# Substitutions in a minibinder against a DUF4363 domain-containing protein

Target sequence, from a DUF4363 domain-containing protein of Eubacteriales: MKRLWIAALLLAALFGATLCNNLYLRGFTGALNALLEQAEARAETGDWEEARVLTEQALTQWQSRDSYLHILLRHSDTDQIYTGFQEVLEFLTCQEAGEYSAANARLMTQISLLYEAEQFTLKNVL

Starting design, a 65-residue minibinder: DKKEIIKILIKALEGKIRYTEIIIRTIEDNEYEDSYPYKIAKIILKLLYETLKDLKEELEEVEED

This is the structural model for those sequences.
Amino acid sequence: MKRLWIAALLLAALFGATLCNNLYLRGFTGALNALLEQAEARAETGDWEEARVLTEQALTQWQSRDSYLHILLRHSDTDQIYTGFQEVLEFLTCQEAGEYSAANARLMTQISLLYEAEQFTLKNVL
Amino acid sequence: DKKEIIKILIKALEGKIRYTEIIIRTIEDNEYEDSYPYKIAKIILKLLYETLKDLKEELEEVEED
């Protein structure tokens, strides 16, 4: 019976950690995309400076989790997200509305795919 | 029954082993091995394998009755 209790406790702790990580990643990617959606809404009303500020806030939040990103995400995925942020910021600086909207949509999709890729991994291993 | 509980726990341990191995590979691919998360993941993996071995031995004892 001690072996069963040890195994059950270990699994409960690891399952709990997995659940916490899943909720955190969902919240994190959701918060980034909420900022990017707000930025696009501001750009649509001509408030390009506020759109830039909101996009920079999202980039800062992304960069502040660097250690977390190194253990969860592949290097190629994180590089693509960073590059996507820089592209969006460039189009905001130039006030290129059509190119900004396309780049912002691609960036939000890439961010959402990070969460969905983790869900796919969990389904395949668990 | 005890036999079925052991089988369920073994399957769950195998899933956690696979997930932990993915985390370790991701850290290695990012060249982030000089980190506490990597050291912790390696310890967890060792613990999971030891626990799996213990449960497989217990399952064999039950099946030999």
């Amino acid at each position: 019976m001690k072996r069963l209790w040890i195994a059950a406790l270990l699994l409960a702790a690891l399952f709990g950690a997995t659940l916490c990580n899943n909720l955190y990643l969902r919240g994190f990617t959701g918060a980034l995309n909420a900022l990017l959606e707000q930025a696009e809404a501001r750009a649509e009303t001509g408030d390009w400076e506020e759109a830039r500020v909101l996009t920079e806030q999202a980039l800062t939040q992304w960069q502040s989790r660097d250690s977390y990103l190194h253990i969860l995400l592949r290097h190629s995925d994180t590089d693509q997200i960073y590059t996507g942020f820089q592209e969006v910021l460039e189009f905001l600086t130039c006030q290129e509305a059509g190119e900004y909207s396309a780049a912002n949509a691609r960036l939000m999709t890439q961010i959402s795919l990070l969460y969905e890729a983790e869900q796919f991994t969990l389904k395949n291993v668990l | 029954d005890k036999k079925e509980i052991i089988k369920i726990l073994i399957k769950a341990l195998e899933g956690k082993i696979r997930y932990t191995e993915i985390i370790i590979r991701t850290i290695e691919d990012n060249e982030y091995e000089d980190s506490y998360p990597y050291k912790i993941a390696k310890i967890i993996l060792k613990l999971l394998y030891e626990t799996l071995k213990d449960l497989k031995e217990e399952l064999e004892e039950v099946e030999e009755d």

The site is mostly helical and largely hydrophobic. The target's N-terminal helix presents R3 and then a nonpolar strip of L4, A7, L10, L11, L14 and F15, which both binder helices contact. Binder helix 1 also reaches the target's C-terminal residues, between E118 and L126. The end of helix 1, the following loop and the start of helix 2 meet a third patch, from target S67 to H75.

Everything said here about binding comes from computed structure predictions, with nothing measured. Each round is compared with the baseline, the best design up to that point.

## Round 1: I44S

With I44S, predicted binding is much weaker. Binder I44, in helix 2, rests against target L14, whereas the serine variant cannot be placed on the target with confidence. A small polar side chain probably leaves a gap in the hydrophobic surface covering L14, and may also loosen the binder's own fold. I44 is kept.

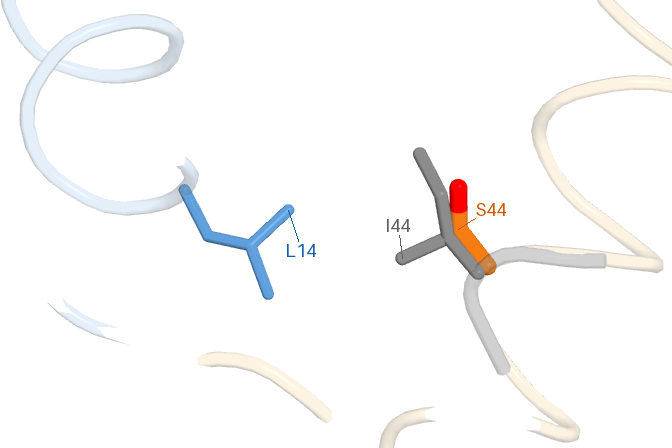
I44S beside target L14, with the old side chain in gray, the new one in orange and target residues in blue. Here and below, any dashes link polar atoms that lie close in one sampled model; only those that persist from model to model count as bonds in the text.

## Round 2: L55F

L55F is predicted to be very damaging. Binder L55, in helix 2, contacts target A7. Phenylalanine keeps that contact and adds target L4, while binder L9 loses touch with target L11. The contacts alone do not explain so large a penalty, though a rigid ring may be too bulky this close to the target helix. The baseline is unchanged.

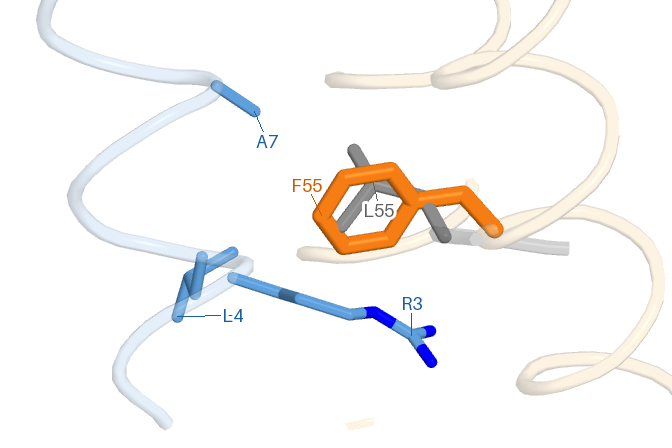
L55F with target R3, L4 and A7.

## Round 3: L47I and D54N

Together, L47I and D54N weaken predicted binding. Both lie in binder helix 2, and both keep their partners: target L10 for position 47 and target R3 for position 54. Asparagine removes a negative charge beside the arginine, and isoleucine branches closer to the backbone than leucine does. Either could be responsible, and neither is carried forward.

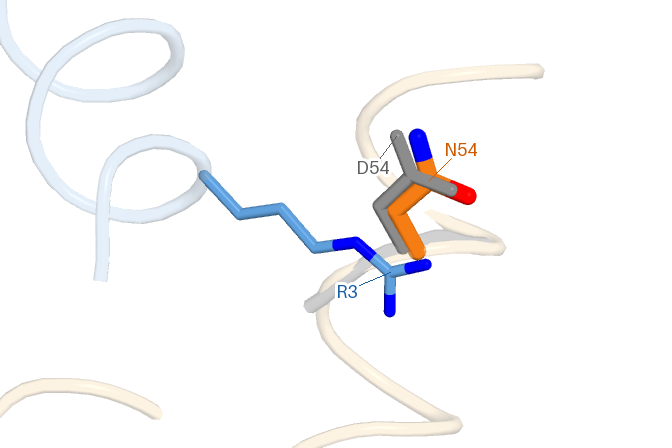
D54N next to target R3.

## Round 4: E57D and E58Y

The pair E57D and E58Y is predicted to be tolerated, with no clear gain. Both glutamates sit late in binder helix 2 and only graze the target's N-terminus. D57 remains marginal, Y58 lies against target R3 and L4, and binder E61 gains a salt bridge to R3. Extra contact at this edge seems to add little, and the starting design remains the baseline.

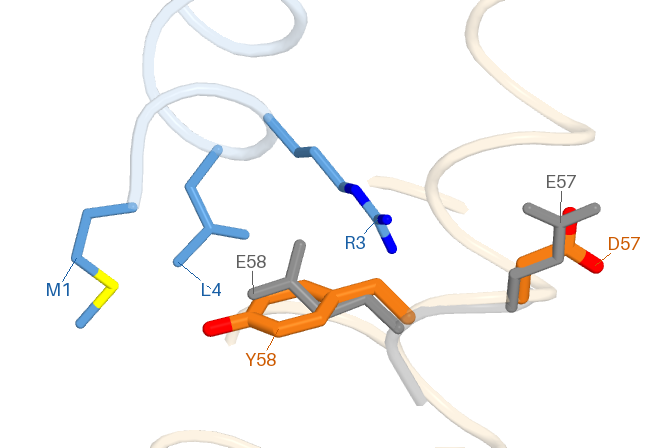
E58Y and E57D near target M1, R3 and L4.

## Round 5: T26M and L48F

Predicted binding is far weaker with T26M and L48F. In the baseline, binder T26 in helix 1 meets target L72 and L73, and binder L48 in helix 2 covers target L10 and L14. The variant has no reliable modelled placement. Both new side chains are larger, so crowding is plausible, but it cannot be assigned to either site. Both are dropped.

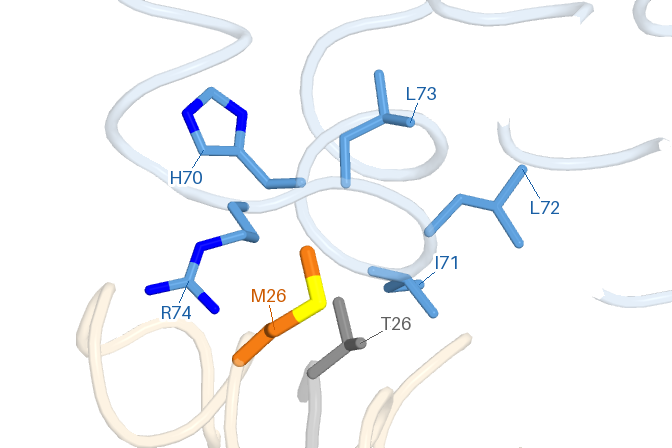
T26M beside target H70, I71, L72, L73 and R74.

## Round 6: D1G and L55I

D1G with L55I is predicted to be advantageous. Binder position 1 makes no lasting contact with the target as either residue. At position 55, leucine reaches only target A7, while isoleucine meets R3, L4 and A7. Nearby, binder T51 gains target L10, and binder E58 and E61 form salt bridges to R3.

Binder L9 loses target L11, as it does with L55F, so that loss is unlikely to explain either result. A compact, branched side chain may seat helix 2 better than leucine or an aromatic ring, although a contribution from D1G cannot be excluded. Both substitutions enter the baseline.

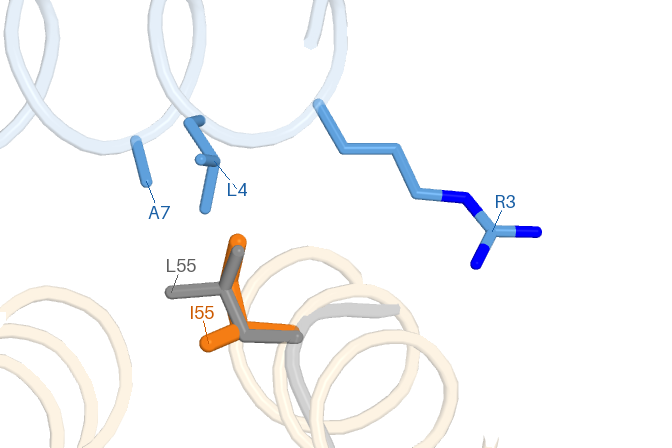
L55I with target R3, L4 and A7.

## Round 7: P37V

P37V makes predicted binding weaker. Binder P37, near the start of helix 2, touches target I71. Valine does too, and binder Y32 also gains I71, so the contacts offer no explanation. Proline's constrained backbone may help shape the turn into the helix. It stays in the baseline.

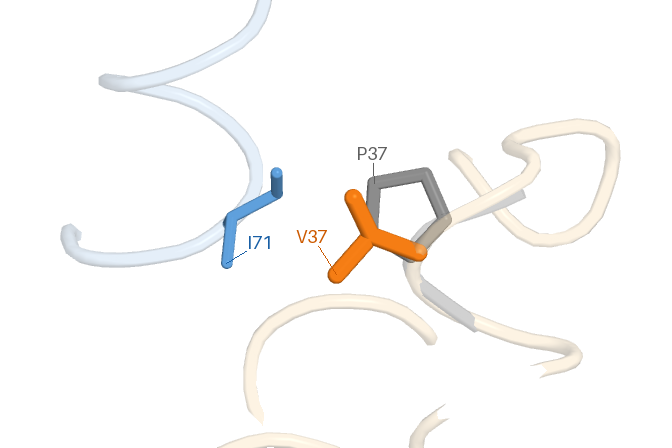
P37V against target I71.

## Round 8: I6Y and D54W

The combination of I6Y and D54W is predicted to be damaging. Binder position 6, in helix 1, touches target L4 before and after. W54 keeps target R3 and adds target I6, and binder E58 lies against R3. However, binder L47 loses target L10, binder I55 loses R3, and the salt bridge from binder E61 disappears. The added bulk or the lost charge may shift helix 2, though the two substitutions cannot be separated. Neither is retained.

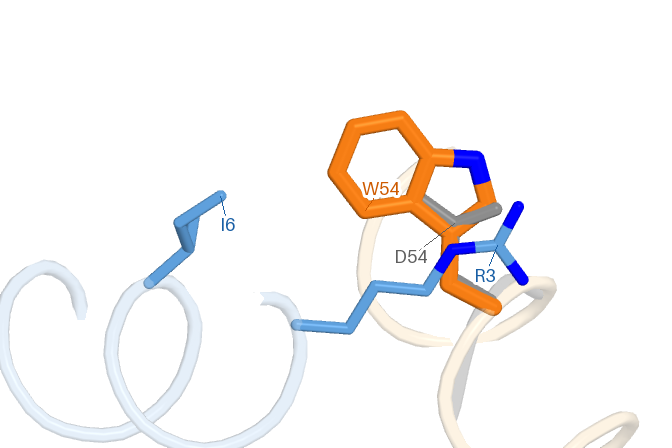
D54W with target R3 and I6.

## Round 9: L13Y

Predicted binding is weaker after L13Y. Binder L13, in helix 1, sits against target L11. Tyrosine extends to target A7 and L10 as well, and hydrogen-bonds to the A7 backbone. Meanwhile, binder L48 and T51 lose L10, and binder L9 loses target L4. The ring appears to win its contacts at its neighbours' expense, and L13 is kept.

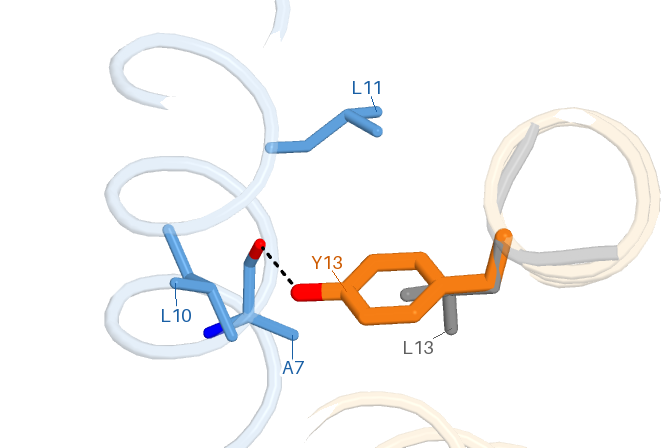
L13Y among target A7, L10 and L11.

## Round 10: I22T

I22T is predicted to be damaging. In this baseline, binder I22 in helix 1 only brushes target T121 and V125, and threonine has no consistent contact at all. Even light hydrophobic cover may be useful here, or isoleucine may support the binder helix better. The substitution is discarded.

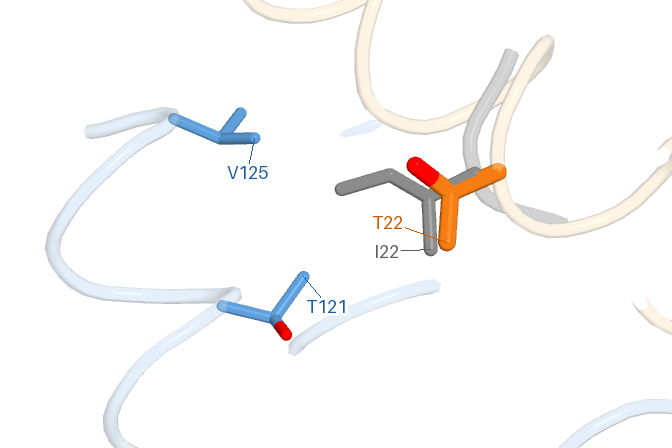
I22T near target T121 and V125.

## Round 11: E58V

E58V leaves predicted binding essentially unchanged. Binder E58 forms a salt bridge with target R3, which valine gives up for a glancing contact with target L4. Together with the tolerated tyrosine in round 4, this suggests that position 58 need not be acidic, perhaps because other acidic residues surround R3. With no gain, the baseline keeps E58.

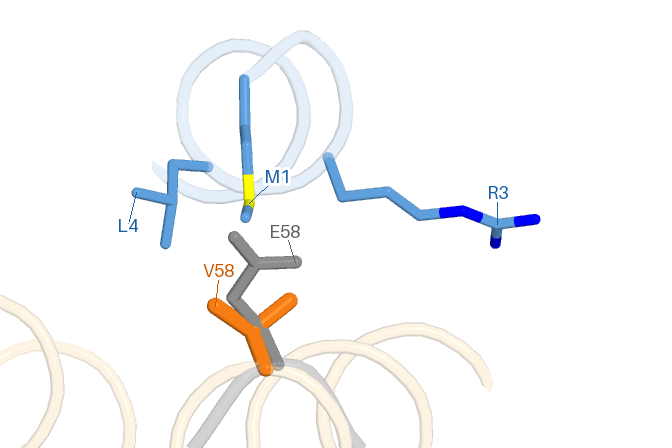
E58V near target M1, R3 and L4.

## Round 12: E57D

On its own, E57D is predicted to be tolerated. Binder E57 has a salt bridge to target R3 in the current baseline, and the shorter aspartate hardly reaches the arginine. The charge remains nearby, and this particular pairing seems dispensable. The baseline stays as it is.

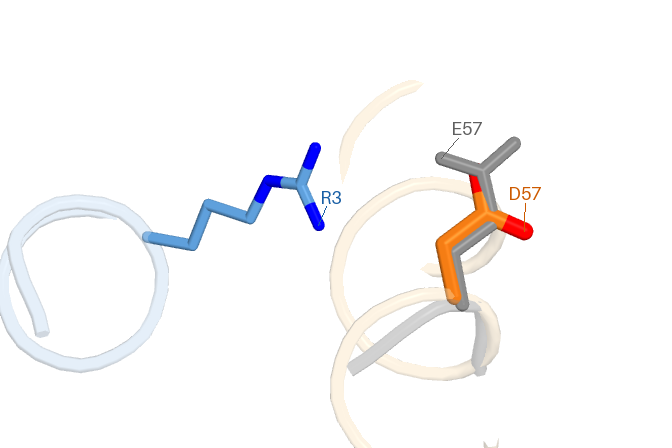
E57D beside target R3.

## Round 13: K2N and T26Q

With K2N and T26Q, predicted binding is weaker. Binder K2, at the start of helix 1, loses a faint contact with target L4. Binder T26 nestles against target I71, L72 and L73, and glutamine trades that packing for a hydrogen bond to the L72 backbone, while binder Y32 gains I71. A long polar side chain plausibly fits this nonpolar patch less well, but K2N may contribute. Neither is carried forward.

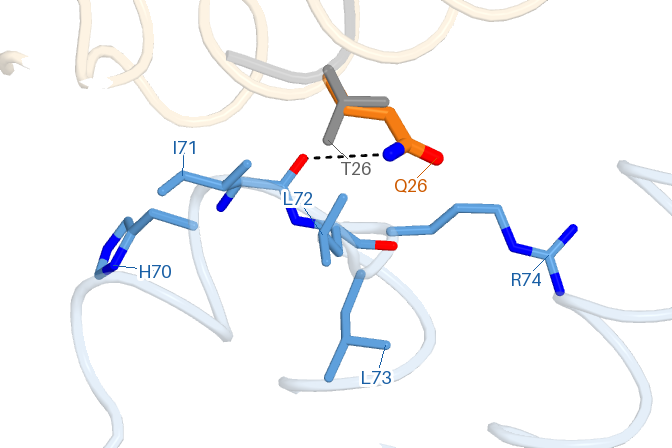
T26Q beside target H70, I71, L72, L73 and R74.

## Round 14: L9I and N30Y

L9I plus N30Y is predicted to be severely damaging. In the baseline, binder L9 touches target L4. Binder N30, at the end of helix 1, lies against target H70 and hydrogen-bonds to the backbone of H70, L73 and H75. The variant yields no trustworthy arrangement of the complex. Tyrosine is unlikely to reproduce the small amide's bonding geometry, which makes it the likelier cause, though it is not tested alone. Both are dropped.

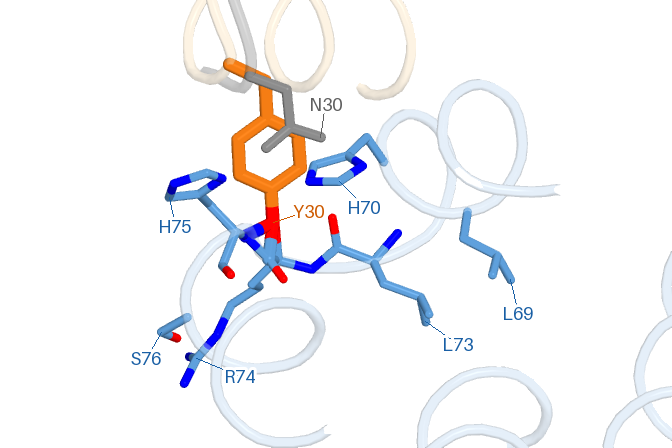
N30Y with target L69, H70, L73, R74, H75 and S76.

## Round 15: Y32H and E61Y

Predicted binding weakens when Y32H is combined with E61Y. Binder Y32, in the loop, hydrogen-bonds to target S67 and rests against S67 and H70. Histidine instead bonds to the H70 backbone and touches target I71. Around it, binder I27 gains target L72 as binder T26 loses it, and binder N30 gains a bond to the I71 backbone.

In helix 2, Y61 makes no sustained target contact, and the salt bridges from binder positions 58 and 61 to target R3 are gone. Either the rearranged loop contacts or the lost charge could account for the result. The baseline is unchanged.

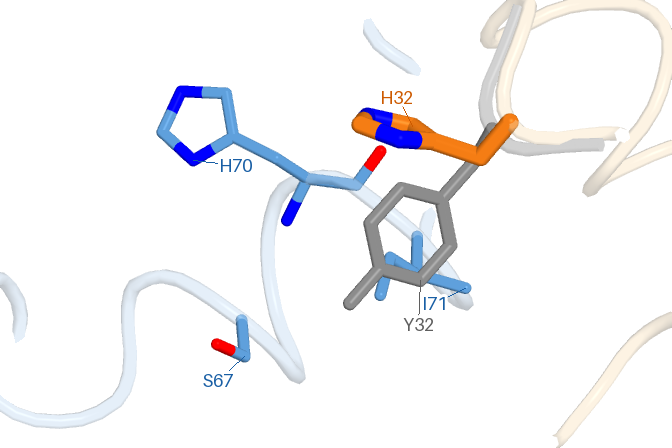
Y32H with target S67, H70 and I71.

## Round 16: L9V

L9V is predicted to be tolerated, without improvement. Valine preserves the contact between binder helix 1 and target L4, and binder D54 gains a backbone hydrogen bond to target R3. Position 9 seems to accept a smaller, branched side chain, which adds to the suspicion on N30Y in round 14. L9 stays in the baseline.

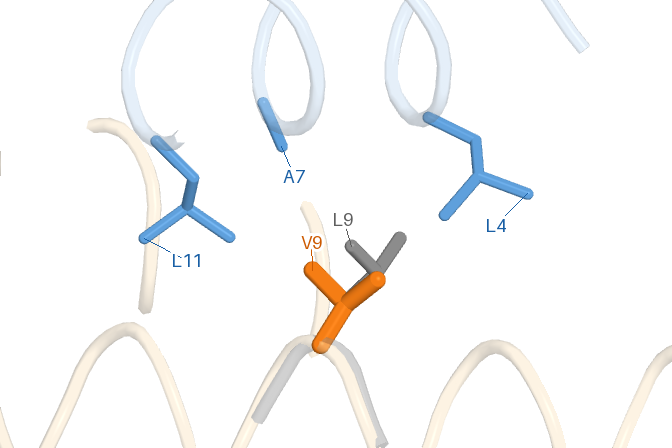
L9V near target L4, A7 and L11.

## Round 17: D54M

D54M alone makes predicted binding far weaker. Methionine keeps the aspartate's contact with target R3 and adds target I6. Binder K2 gains target L4, while binder E57 loses its salt bridge to R3. Asparagine, tryptophan and methionine all remove the charge at position 54, and all appear in variants with weaker predicted binding. A short acidic side chain near R3 therefore seems to matter, although D54 shows no salt bridge of its own. It is retained.

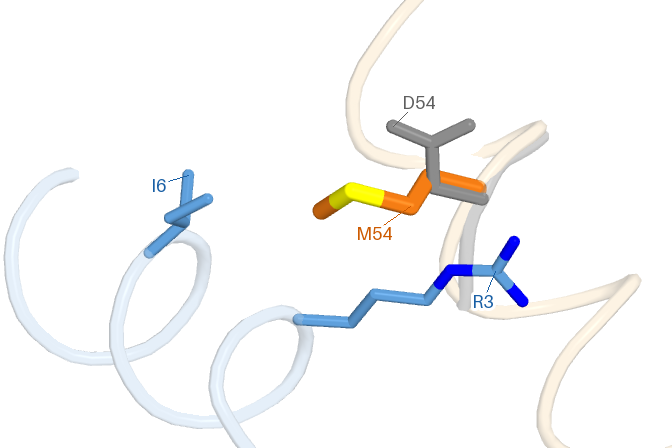
D54M with target R3 and I6.

## Round 18: K16M

Predicted binding is stronger with K16M. Binder K16, in helix 1, lies against target L14, F15 and L126, and hydrogen-bonds to target T18 and the L14 backbone. Methionine keeps only the contacts with L14 and F15, while binder A12 gains F15 and binder Y32 gains target I71.

Lysine's hydrogen bonds probably do not repay the cost of holding a charge against so hydrophobic a surface. Methionine offers a similarly flexible chain without that cost. K16M joins the baseline.

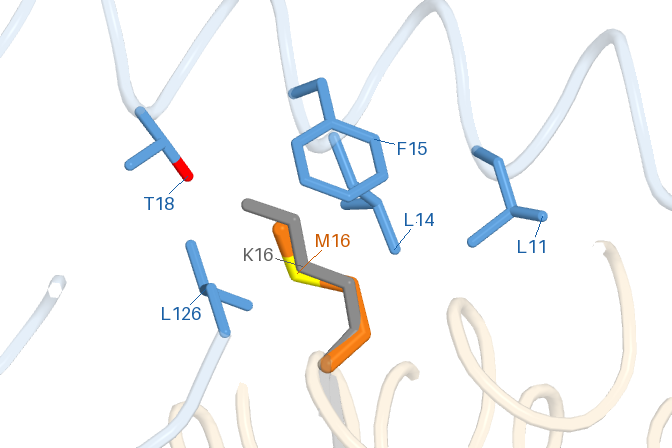
K16M with target L11, L14, F15, T18 and L126.

## Round 19: G15R and L47R

G15R and L47R together are predicted to be highly damaging. Binder G15, in helix 1, just skims target V125 and L126, and binder L47 covers target L10. With both arginines present, the position of the binder becomes uncertain. One may lack room beside the target's C-terminus, and the other puts a charge against a leucine, so either could be the cause. Neither is kept.

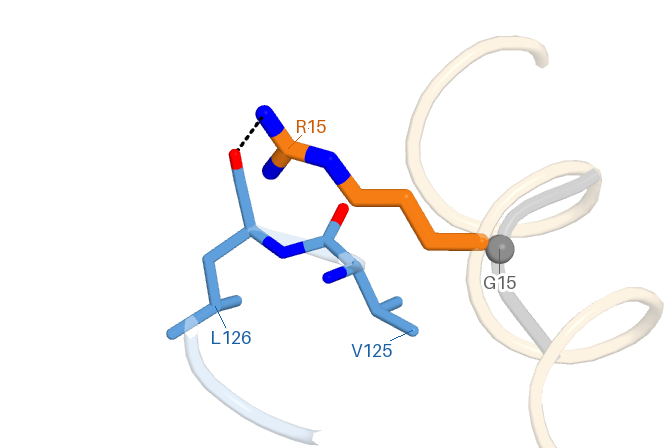
G15R near target V125 and L126.

## The resulting design

The best design is the one from round 18. It carries D1G, K16M and L55I, and its predicted binding is much stronger than that of the starting design, with a confidently modelled interface.

Final sequence: GKKEIIKILIKALEGMIRYTEIIIRTIEDNEYEDSYPYKIAKIILKLLYETLKDIKEELEEVEED

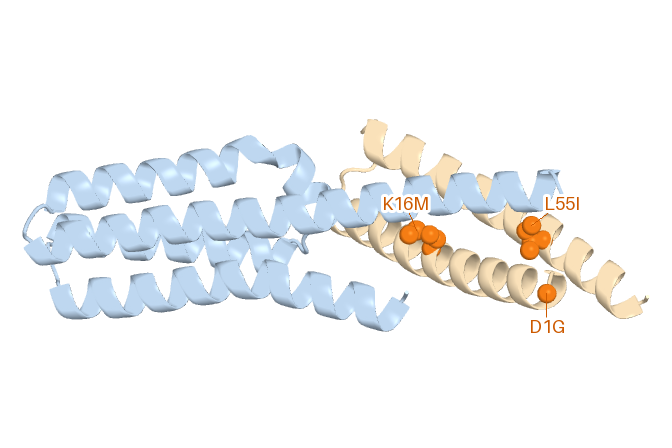
The whole final complex, with the target in pale blue, the binder in pale orange and side chains that differ from the start as orange spheres.

## What the predictions favor against this target

Along the target's nonpolar strip from L4 to F15, the predictions favor moderately sized, uncharged side chains. Binder L13, M16, I44 and I55 have the best support, joined in the model by I6, L9, A12, L47, L48 and T51. Avoid aromatic rings at 13 and 55, serine at 44 and lysine at 16. Added contacts or hydrogen bonds do not reliably strengthen predicted binding here.

Beside target R3, the predictions favor aspartate at binder position 54, even over larger residues that touch more of the target. Positions 57 and 58 are more permissive, and their individual salt bridges appear dispensable.

At the patch from target S67 to H75, the favored binder residues are proline at 37, a compact threonine at 26, and the hydrogen-bonding N30 and Y32. The evidence for the last three comes only from paired substitutions.

At the target's C-terminus, isoleucine at binder position 22 is favored over threonine, and arginine at 15 is suspect. Binder R18 hydrogen-bonds to the backbone of target V125, and binder Y19 bonds to target E118 while covering T121, L122 and V125. Neither is varied, so the case for keeping them rests on their modelled contacts.